A nanobody against a putative amidase domain-containing protein

The starting design was a 125-residue nanobody that sat mainly against loops of its target, a putative amidase domain-containing protein. All structures and binding effects described here were predicted by computation, not measured at the bench.

Target sequence: MLTEYPLDPTSAVSYARRWAFGRNPAYYDFDPIGGDCTNFISQCIFAAGAVMNFTPDIGWYYISLNDRAAAWTGVEYFARFILTNTGAGPFGRLISSRELRTGDVVQLGNSQRFYHTLLVIGRQSGEVLVAAHSRNVFGAKLSDYSFTQLRCLRIDSARRYT

Starting nanobody: QVQLVETGGGLVQAGGSLRLSCAASGRPLSRYLVAWFRQAPGTEREFVALILPQGRTHYADSVKGRFVISRDNDKNMAYLQMNSLKSEDTAIYYCGAVDEDAAGPIGALRKKFYWGQGTQVTVSS

Co-folded model of the target and the binder:
């Protein structure tokens, strides 16, 4: 039986604080081969209490460098999984940038594609603060980034079999 | 709690074959990831092979092409077929299982597995 449960944004932020300026050795460092940004955010969502979805091709999982889902490491694949997932693992919805709060995920884009995935860790003096890899940041202002498109995802729930 | 018992170890000549069995009780294996790890004297426990509930497999580079992991959920069993054995394969082999919901990267799974007692494999030259 597939049961919904809330994720813990405090655990996601704690994970981001621990690893923003390093690399968790349980995971491959993707910086040399395309960037680590979505891999890092997936780790944060996993730390928030999500379970993996092992559906071939369209799931969300990481076993090893050579056995991982595209949604675990890829910007567009991550968003597609989150927005369409009816099975096990995290799921979410689009929100406006005005609604951003701790634990939300933002993705930056240009006129052609989305290319960066970041975790919202809070607000300070009205500024949305983020954590990310490749550039490694914890507490950077979202407003300091240059982009022409923004996609905001609220990922506050996951599903697991009970 | 799932309980695991490994059998099938023993002494075998280099180039030979051996089949290890992992019998589970207490819980059905059908939703568990099952793995084999091994430990030689003076070393840490090393990943060998993993099989997901859906049947997908993953192998350490050192055994790829020589070892085959499989499962029989009806019998609540998992197996490791070891072919073309080398002296470097000498170790205690452990069967481990972890619920799919607790699954994670291979490097972090060691701490999450329920482990059997192990079975000794000795490859003589």
């Amino acid at each position: 039986m597939l049961t919904e449960y809330p994720l813990d944004p405090t655990s996601a932020v704690s994970y981001a604080r621990r690893w923003a300026f390093g690399r968790n050795p349980a995971y491959y460092d993707f910086d040399p081969i395309g960037g680590d940004c979505t891999n890092f955010i997936s780790q944060c969502i996993f730390a928030a209490g999500a379970v993996m979805n092992f559906t071939p091709d369209i799931g969300w999982y990481y076993i090893s460098l050579n056995d991982r889902a595209a949604a675990w490491t890829g910007v567009e694949y991550f968003a597609r999984f989150i927005l369409t997932n009816t099975g096990a693992g995290p799921f979410g919805r689009l929100i406006s940038s005005r609604e951003l709060r701790t634990g939300d995920v933002v993705q930056l884009g240009n006129s052609q594609r989305f290319y960066h995935t970041l975790l919202v860790i809070g607000r300070q003096s009205g500024e949305v603060l983020v954590a990310a890899h490749s550039r490694n940041v914890f507490g950077a202002k979202l407003s300091d980034y240059s982009f022409t498109q923004l996609r905001c995802l609220r990922i506050d729930s996951a599903r697991r079999y009970t | 709690q799932v309980q695991l018992v490994e059998t099938g170890g023993g002494l075998v000549q280099a180039g030979g074959s051996l089949r290890l069995s992992c019998a589970a009780s207490g819980r059905p294996l059908s939703r568990y990831l099952v793995a084999w790890f091994r430990q030689a004297p003076g070393t840490e426990r090393e990943f060998v092979a993993l099989i997901l509930p859906q049947g997908r497999t993953h192998y350490a580079d050192s055994v790829k092409g020589r070892f085959v992991i499989s499962r029989d959920n009806d019998k609540n069993m998992a197996y490791l077929q070891m072919n073309s054995l080398k002296s470097e394969d000498t170790a205690i082999y452990y069967c481990g299982a972890v619920d799919e919901d607790a699954a994670g990267p291979i490097g972090a799974l060691r701490k999450k597995f329920y482990w059997g007692q192990g079975t000794q494999v000795t490859v003589s030259s």

Residues are numbered sequentially along each chain, not by an antibody scheme. In the binder's CDR1, Arg31 lay against target Tyr161. In CDR2, Leu52 met target Phe54, while Arg56 and His58 made polar contacts with target Tyr61, Ser64 and Asp67. CDR3 stretched across target Ala26, Tyr27, Val51, Phe54, Tyr62 and Ile63. Each mutant was made from the running best and compared with it.

What Ala103Leu produced, where the target was concerned, was far weaker predicted binding. The alanine, in CDR3, had rested on target Phe54, and the mutant could not be placed reliably. The site probably lacked room for leucine, and the change was dropped.

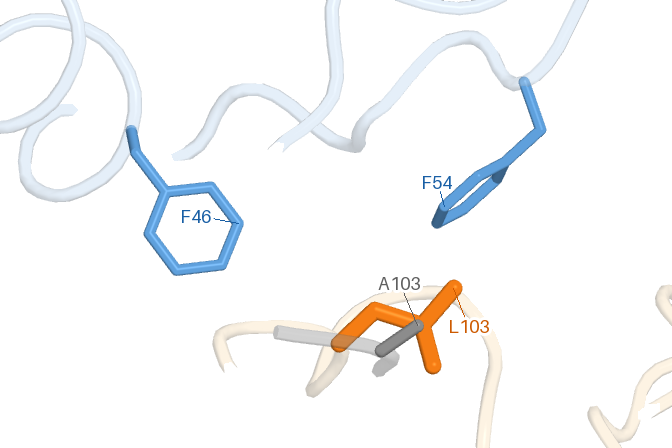
Ala103Leu near target Phe46 and Phe54, with the old side chain gray, the new one orange and target residues blue. Each close-up shows one of several predicted models, with close polar atoms joined by dashes; the discussion ignores those that don't recur across predictions.

Gly104Ile in the binder, when compared with the running best, produced much looser modelled binding. This CDR3 glycine had only grazed target Phe46, Met52, Tyr62 and Ile63. Those hydrophobic neighbors might seem to invite isoleucine, yet no convincing complex formed, suggesting that the loop needed glycine's small size or backbone freedom.

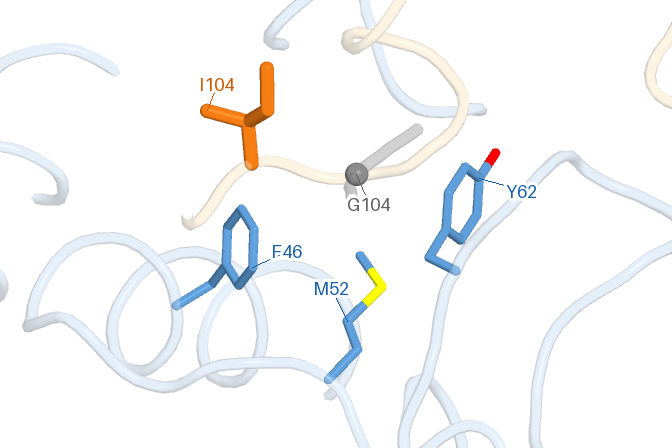
Gly104Ile beside target Phe46, Met52 and Tyr62.

Carrying Arg31Thr, the nanobody was predicted to be a far weaker binder than the running best. Arginine's long side chain had lain against target Tyr161, which threonine was probably too short to reach. The mutant had no dependable placement, and Arg31 stayed.

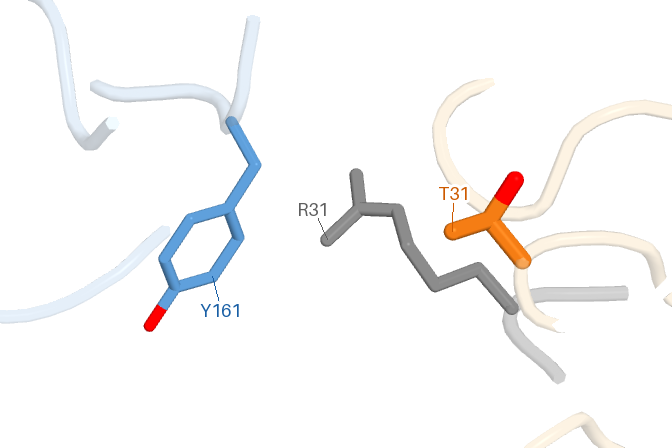
Arg31Thr and target Tyr161.

Under Leu33Arg, Arg56Lys, Pro105Val and Ala108Pro together, computed affinity fell steeply. Binder Leu33 and Ala108 had merely brushed target Ile63 and Ala26, respectively. Arg56 had bonded to target Tyr61 and Asp67, and Pro105 had nestled against target Ala26, Tyr27 and Tyr62. No clear binding position remained, and no single change could be blamed.

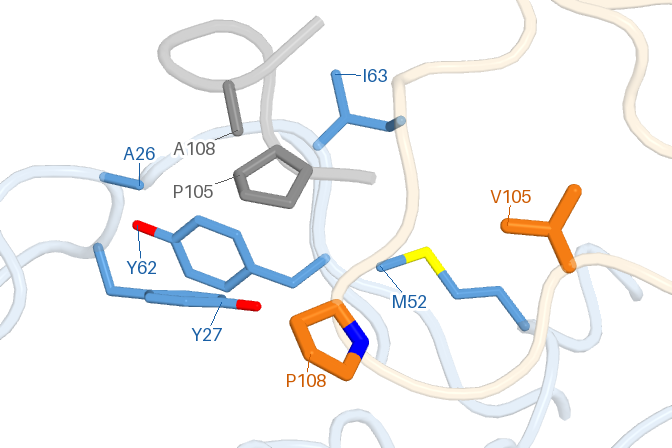
Pro105Val and Ala108Pro, laid onto the earlier design's pose, with target Ala26, Tyr27, Met52, Tyr62 and Ile63.

What Ile106Thr produced was much weaker predicted binding. In CDR3, Ile106 had both packed against target Ile63 and hydrogen-bonded to it, backbone to backbone. Threonine could in principle keep that bond, so the lack of a credible complex pointed to a need for the larger, nonpolar side chain. The starting design remained the running best.

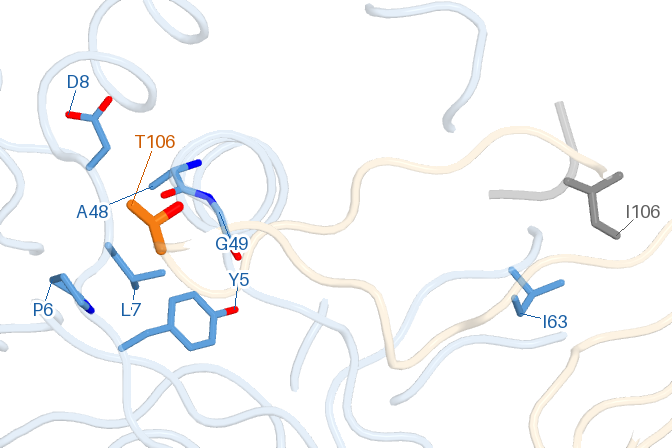
Ile106Thr, laid onto the earlier design's pose, with target Ile63 and other residues including Tyr5, Pro6 and Leu7.

Glu100Gln, when compared with the running best, produced tighter modelled binding. Both residues lay against target Phe54 from CDR3, and in the mutant binder Pro53 joined them there. A neutral amide may have suited the aromatic surface better than a carboxylate, which is costly to withdraw from water. This mutant became the running best.

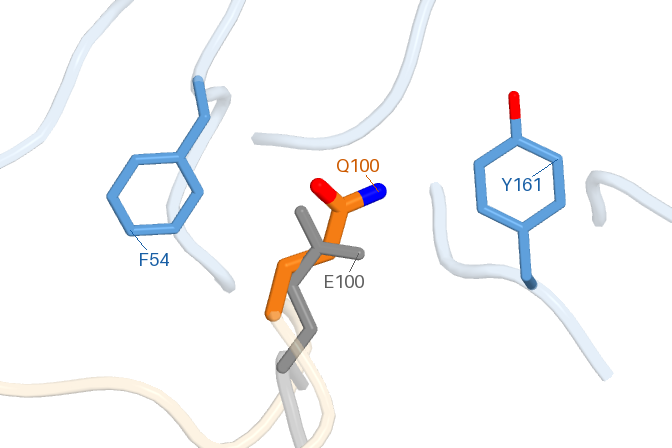
Glu100Gln with target Phe54 and Tyr161.

Carrying Gly107Val, the nanobody was expected to bind about as well as the running best. Glycine had made no lasting contact, whereas valine reached from CDR3 to target Ala26, and binder Arg56 settled against target Asp67. The added contacts brought no clear benefit, and the change was set aside.

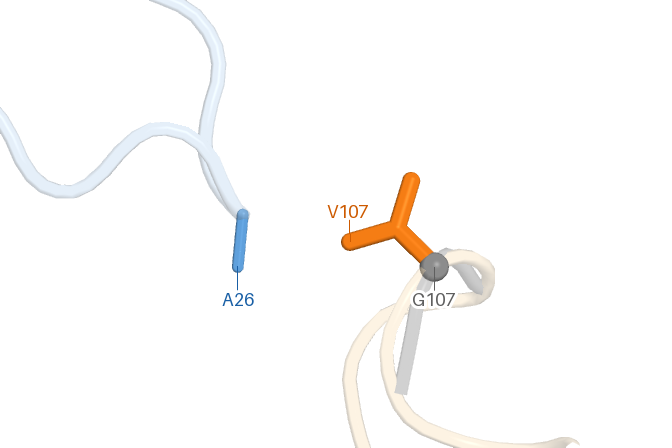
Gly107Val beside target Ala26.

Under Leu52Glu, Thr57Ser, Asp101Val and Gly104Arg, predicted affinity dropped sharply, and the binder's position became uncertain. Leu52 had covered target Phe54, Tyr61 and Ile63, while Thr57 had no regular partner. Asp101 had touched target Val51 and Arg160 and hydrogen-bonded to the backbone of target Tyr161. Charges at 52 and 104, both facing hydrophobic surface, were plausible causes, though neither was isolated. All four changes were discarded.

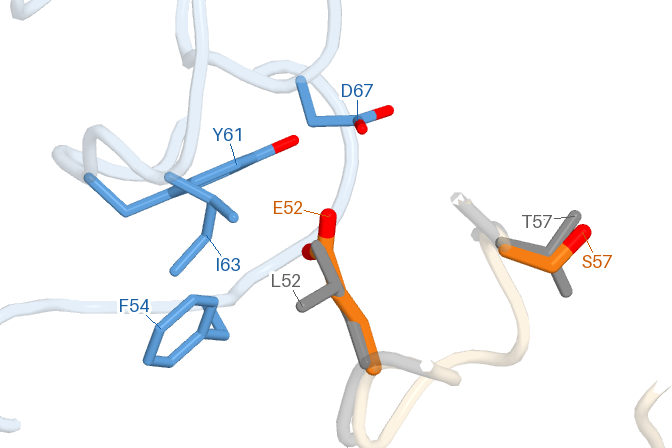
Leu52Glu and Thr57Ser, laid onto the earlier design's pose, with target Phe54, Tyr61, Ile63 and Asp67.

What Ile106Leu produced was essentially unaltered predicted binding. Leucine kept the backbone bond and the packing with target Ile63, although binder Pro53 slipped off target Phe54. Set beside the threonine result, this suggested that nonpolar bulk mattered more than exact branching. The running best stood.

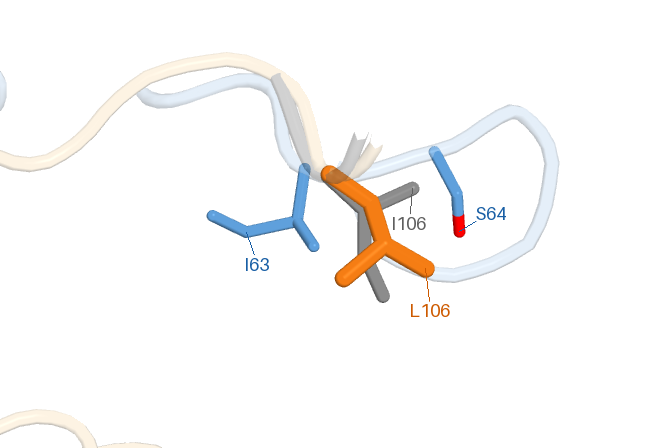
Ile106Leu with target Ile63 and Ser64.

Leu33Phe, compared with the running best, produced roughly equivalent modelled binding and was not kept. This CDR1 leucine now touched target Phe54. The larger ring also reached target Ile63, and binder His58 gained packing against target Ile63 and Asp67. However, binder Leu52 lost its hold on target Phe54 and Ile63, and Arg31 left target Tyr161, so gains and losses apparently cancelled.

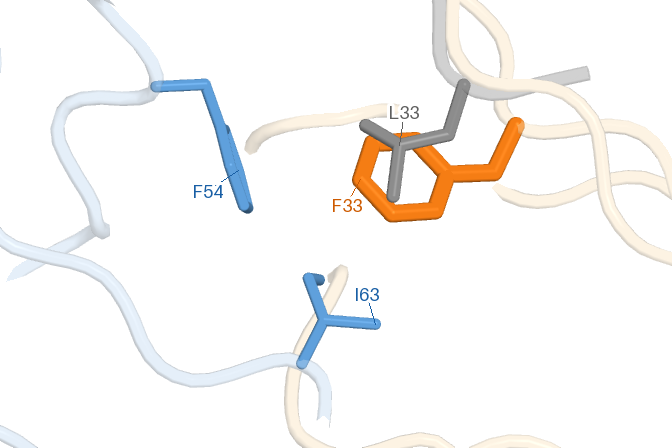
Leu33Phe with target Phe54 and Ile63.

Carrying Pro105Ala, the nanobody was predicted to bind far more weakly than the running best, and it found no well-defined position. Proline's ring had fitted against target Ala26, Tyr27 and Tyr62. Alanine offers aromatic neighbors less surface and restrains the backbone less, and either could have mattered.

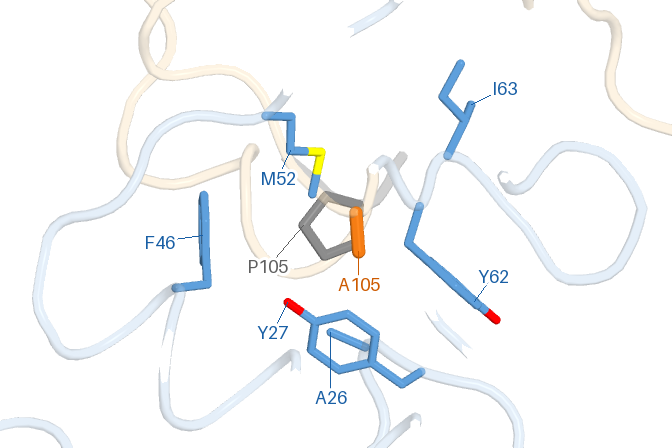
Pro105Ala among target Ala26, Tyr27, Phe46, Met52, Tyr62 and Ile63.

Under Gly104Tyr, computed affinity went down a long way, with no trustworthy complex. An aromatic ring fared no better than isoleucine beside target Phe46, Met52, Tyr62 and Ile63. Glycine's faint contacts there probably marked a close approach of the backbone, not an empty pocket, and it was retained.

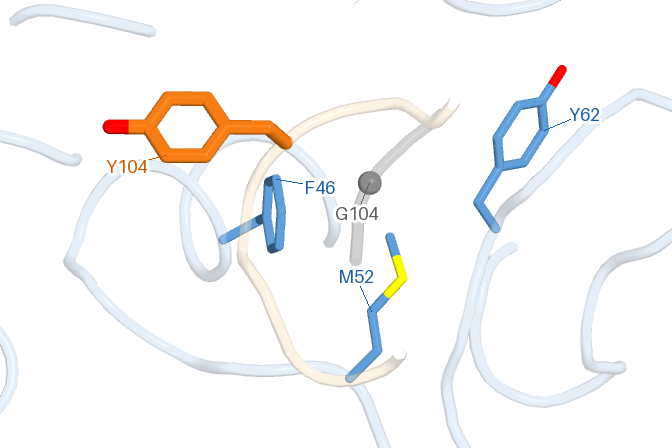
Gly104Tyr, laid onto the earlier design's pose, with target Phe46, Met52 and Tyr62.

What Asp101Asn produced was tighter predicted binding. Asparagine gave up the contact with target Val51 but still lay against target Arg160 and hydrogen-bonded to the Tyr161 backbone. Binder Gln100 gained packing on target Tyr161, as did Arg56 and His58 on target Asp67. Despite the nearby arginine, the aspartate had formed no salt bridge, so its charge may have been an unrewarded cost. This mutant became the running best.

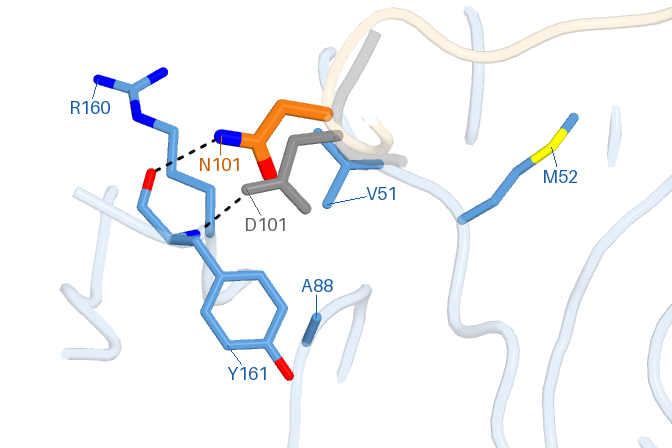
Asp101Asn with target Val51, Met52, Ala88, Arg160 and Tyr161.

Arg31Leu, Pro53Asp, Ala103Leu and Ile106Asn together produced far looser modelled binding than the running best, without a settled placement. They replaced residues that had rested on target Tyr161 (Arg31), Phe54 (Pro53 and Ala103) and Ile63 (Ile106). Ala103Leu had been damaging alone and might have sufficed, so little could be learned about the others. None was kept.

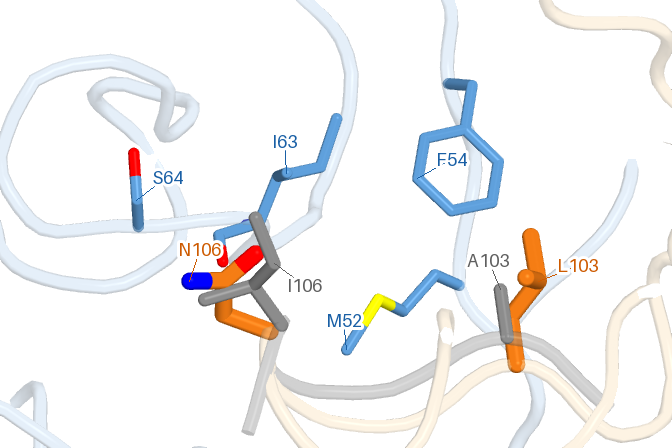
Ile106Asn and Ala103Leu with target Met52, Phe54, Ile63 and Ser64.

Carrying His58Lys, Ile106Leu, Gly107Val and Ala108Leu, the nanobody was predicted to be a stronger binder, and it became the running best. Lys58 formed a salt bridge with target Asp67 where histidine had made a hydrogen bond, though binder Arg56 lost its packing there. Leu106 preserved the contacts with target Ile63. Val107 and Leu108 both reached target Ala26, which their predecessors had not steadily touched. The changes at 106 and 107 had each been neutral earlier, so the gain might have come from Lys58, Leu108 or the combination.

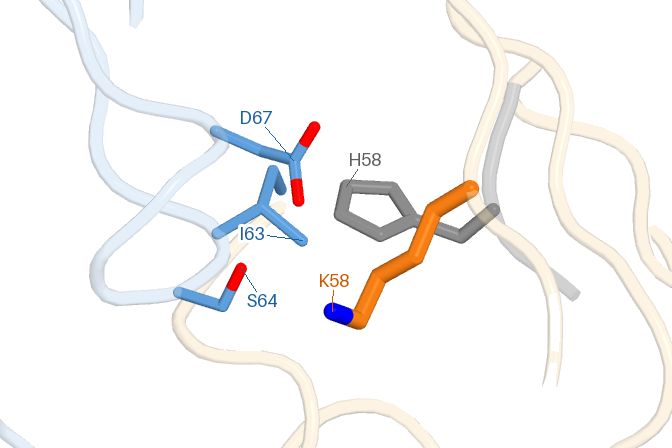
His58Lys with target Ile63, Ser64 and Asp67.

Under Leu33Phe, tried on this new background, predicted affinity went down. The ring, like leucine, touched target Phe54, and binder Arg56 and Asn101 gained packing on target Tyr61 and Tyr161, respectively. But binder Leu52 left target Ile63, Pro53 left target Phe54, and Arg56 lost a hydrogen bond to the target's Asn66 backbone. The ring seemed again to displace its neighbors, now without enough compensation, and Leu33 stayed.

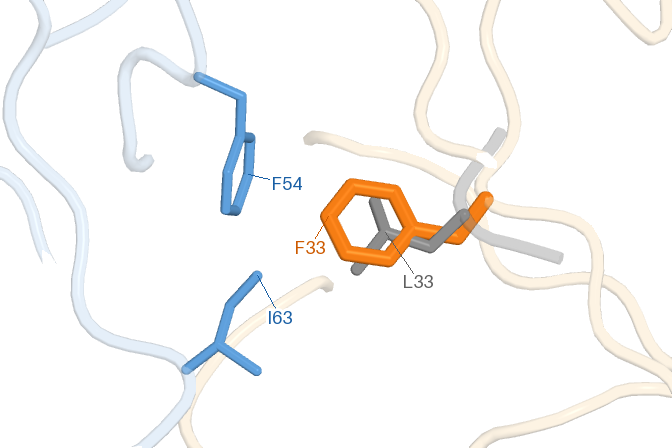
Leu33Phe on the new background, with target Phe54 and Ile63.

What Arg31Thr produced in the running best was weaker predicted binding. Arginine had packed against target Tyr161 and hydrogen-bonded to its backbone, whereas threonine held no lasting contact. Binder Arg56 also traded its bond to the target's Asn66 backbone for one to target Tyr61. The loss was milder than in the starting design, perhaps because the rest of the interface now held better, but the change was rejected.

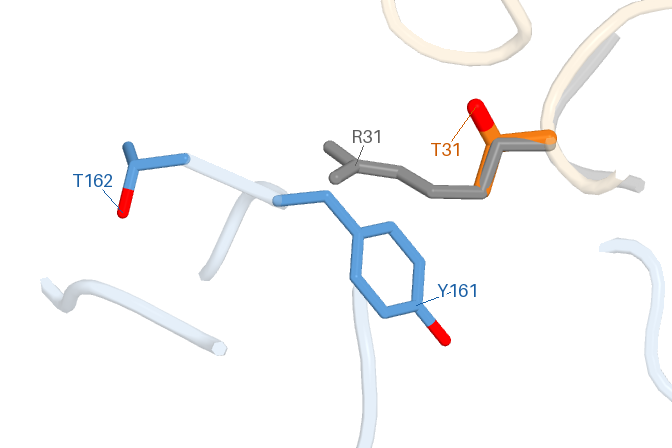
Arg31Thr with target Tyr161 and Thr162.

The best design overall carried His58Lys, Glu100Gln, Asp101Asn, Ile106Leu, Gly107Val and Ala108Leu. It was predicted to bind far better than the start, with a confidently modelled interface.

Final nanobody: QVQLVETGGGLVQAGGSLRLSCAASGRPLSRYLVAWFRQAPGTEREFVALILPQGRTKYADSVKGRFVISRDNDKNMAYLQMNSLKSEDTAIYYCGAVDQNAAGPLVLLRKKFYWGQGTQVTVSS

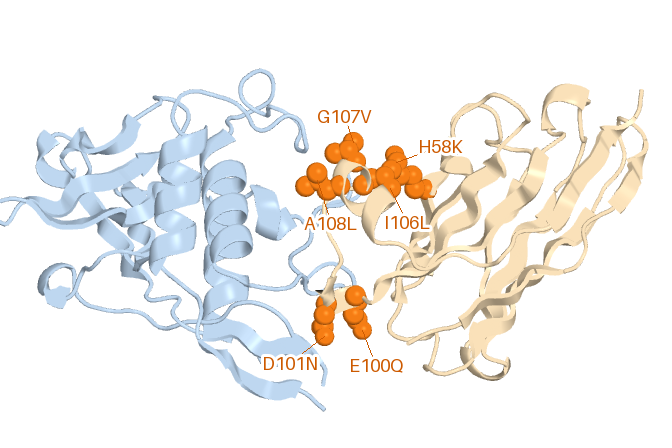
The final complex, with the target pale blue, the binder pale orange and side chains that differ from the start as orange spheres.

The predictions favored a close, largely nonpolar fit over the target's loops. Target Phe54 was best surrounded by binder Leu33, Leu52, Pro53, Gln100 and a small Ala103. CDR3 needed Gly104, Pro105 against target Tyr27 and Tyr62, and isoleucine or leucine at 106, paired by its backbone with target Ile63. Target Ala26 accepted hydrophobic side chains at binder 107 and 108.

Around this core, the models favored a long Arg31 and neutral amides at 100 and 101 against target Tyr161, and the best design presented the positive charges of Arg56 and Lys58 to target Asp67. The predictions counted against added bulk at 103 or 104, and less severely at 33, against short replacements at 31 or 105, against a polar side chain at 106, and against acids at 100 and 101.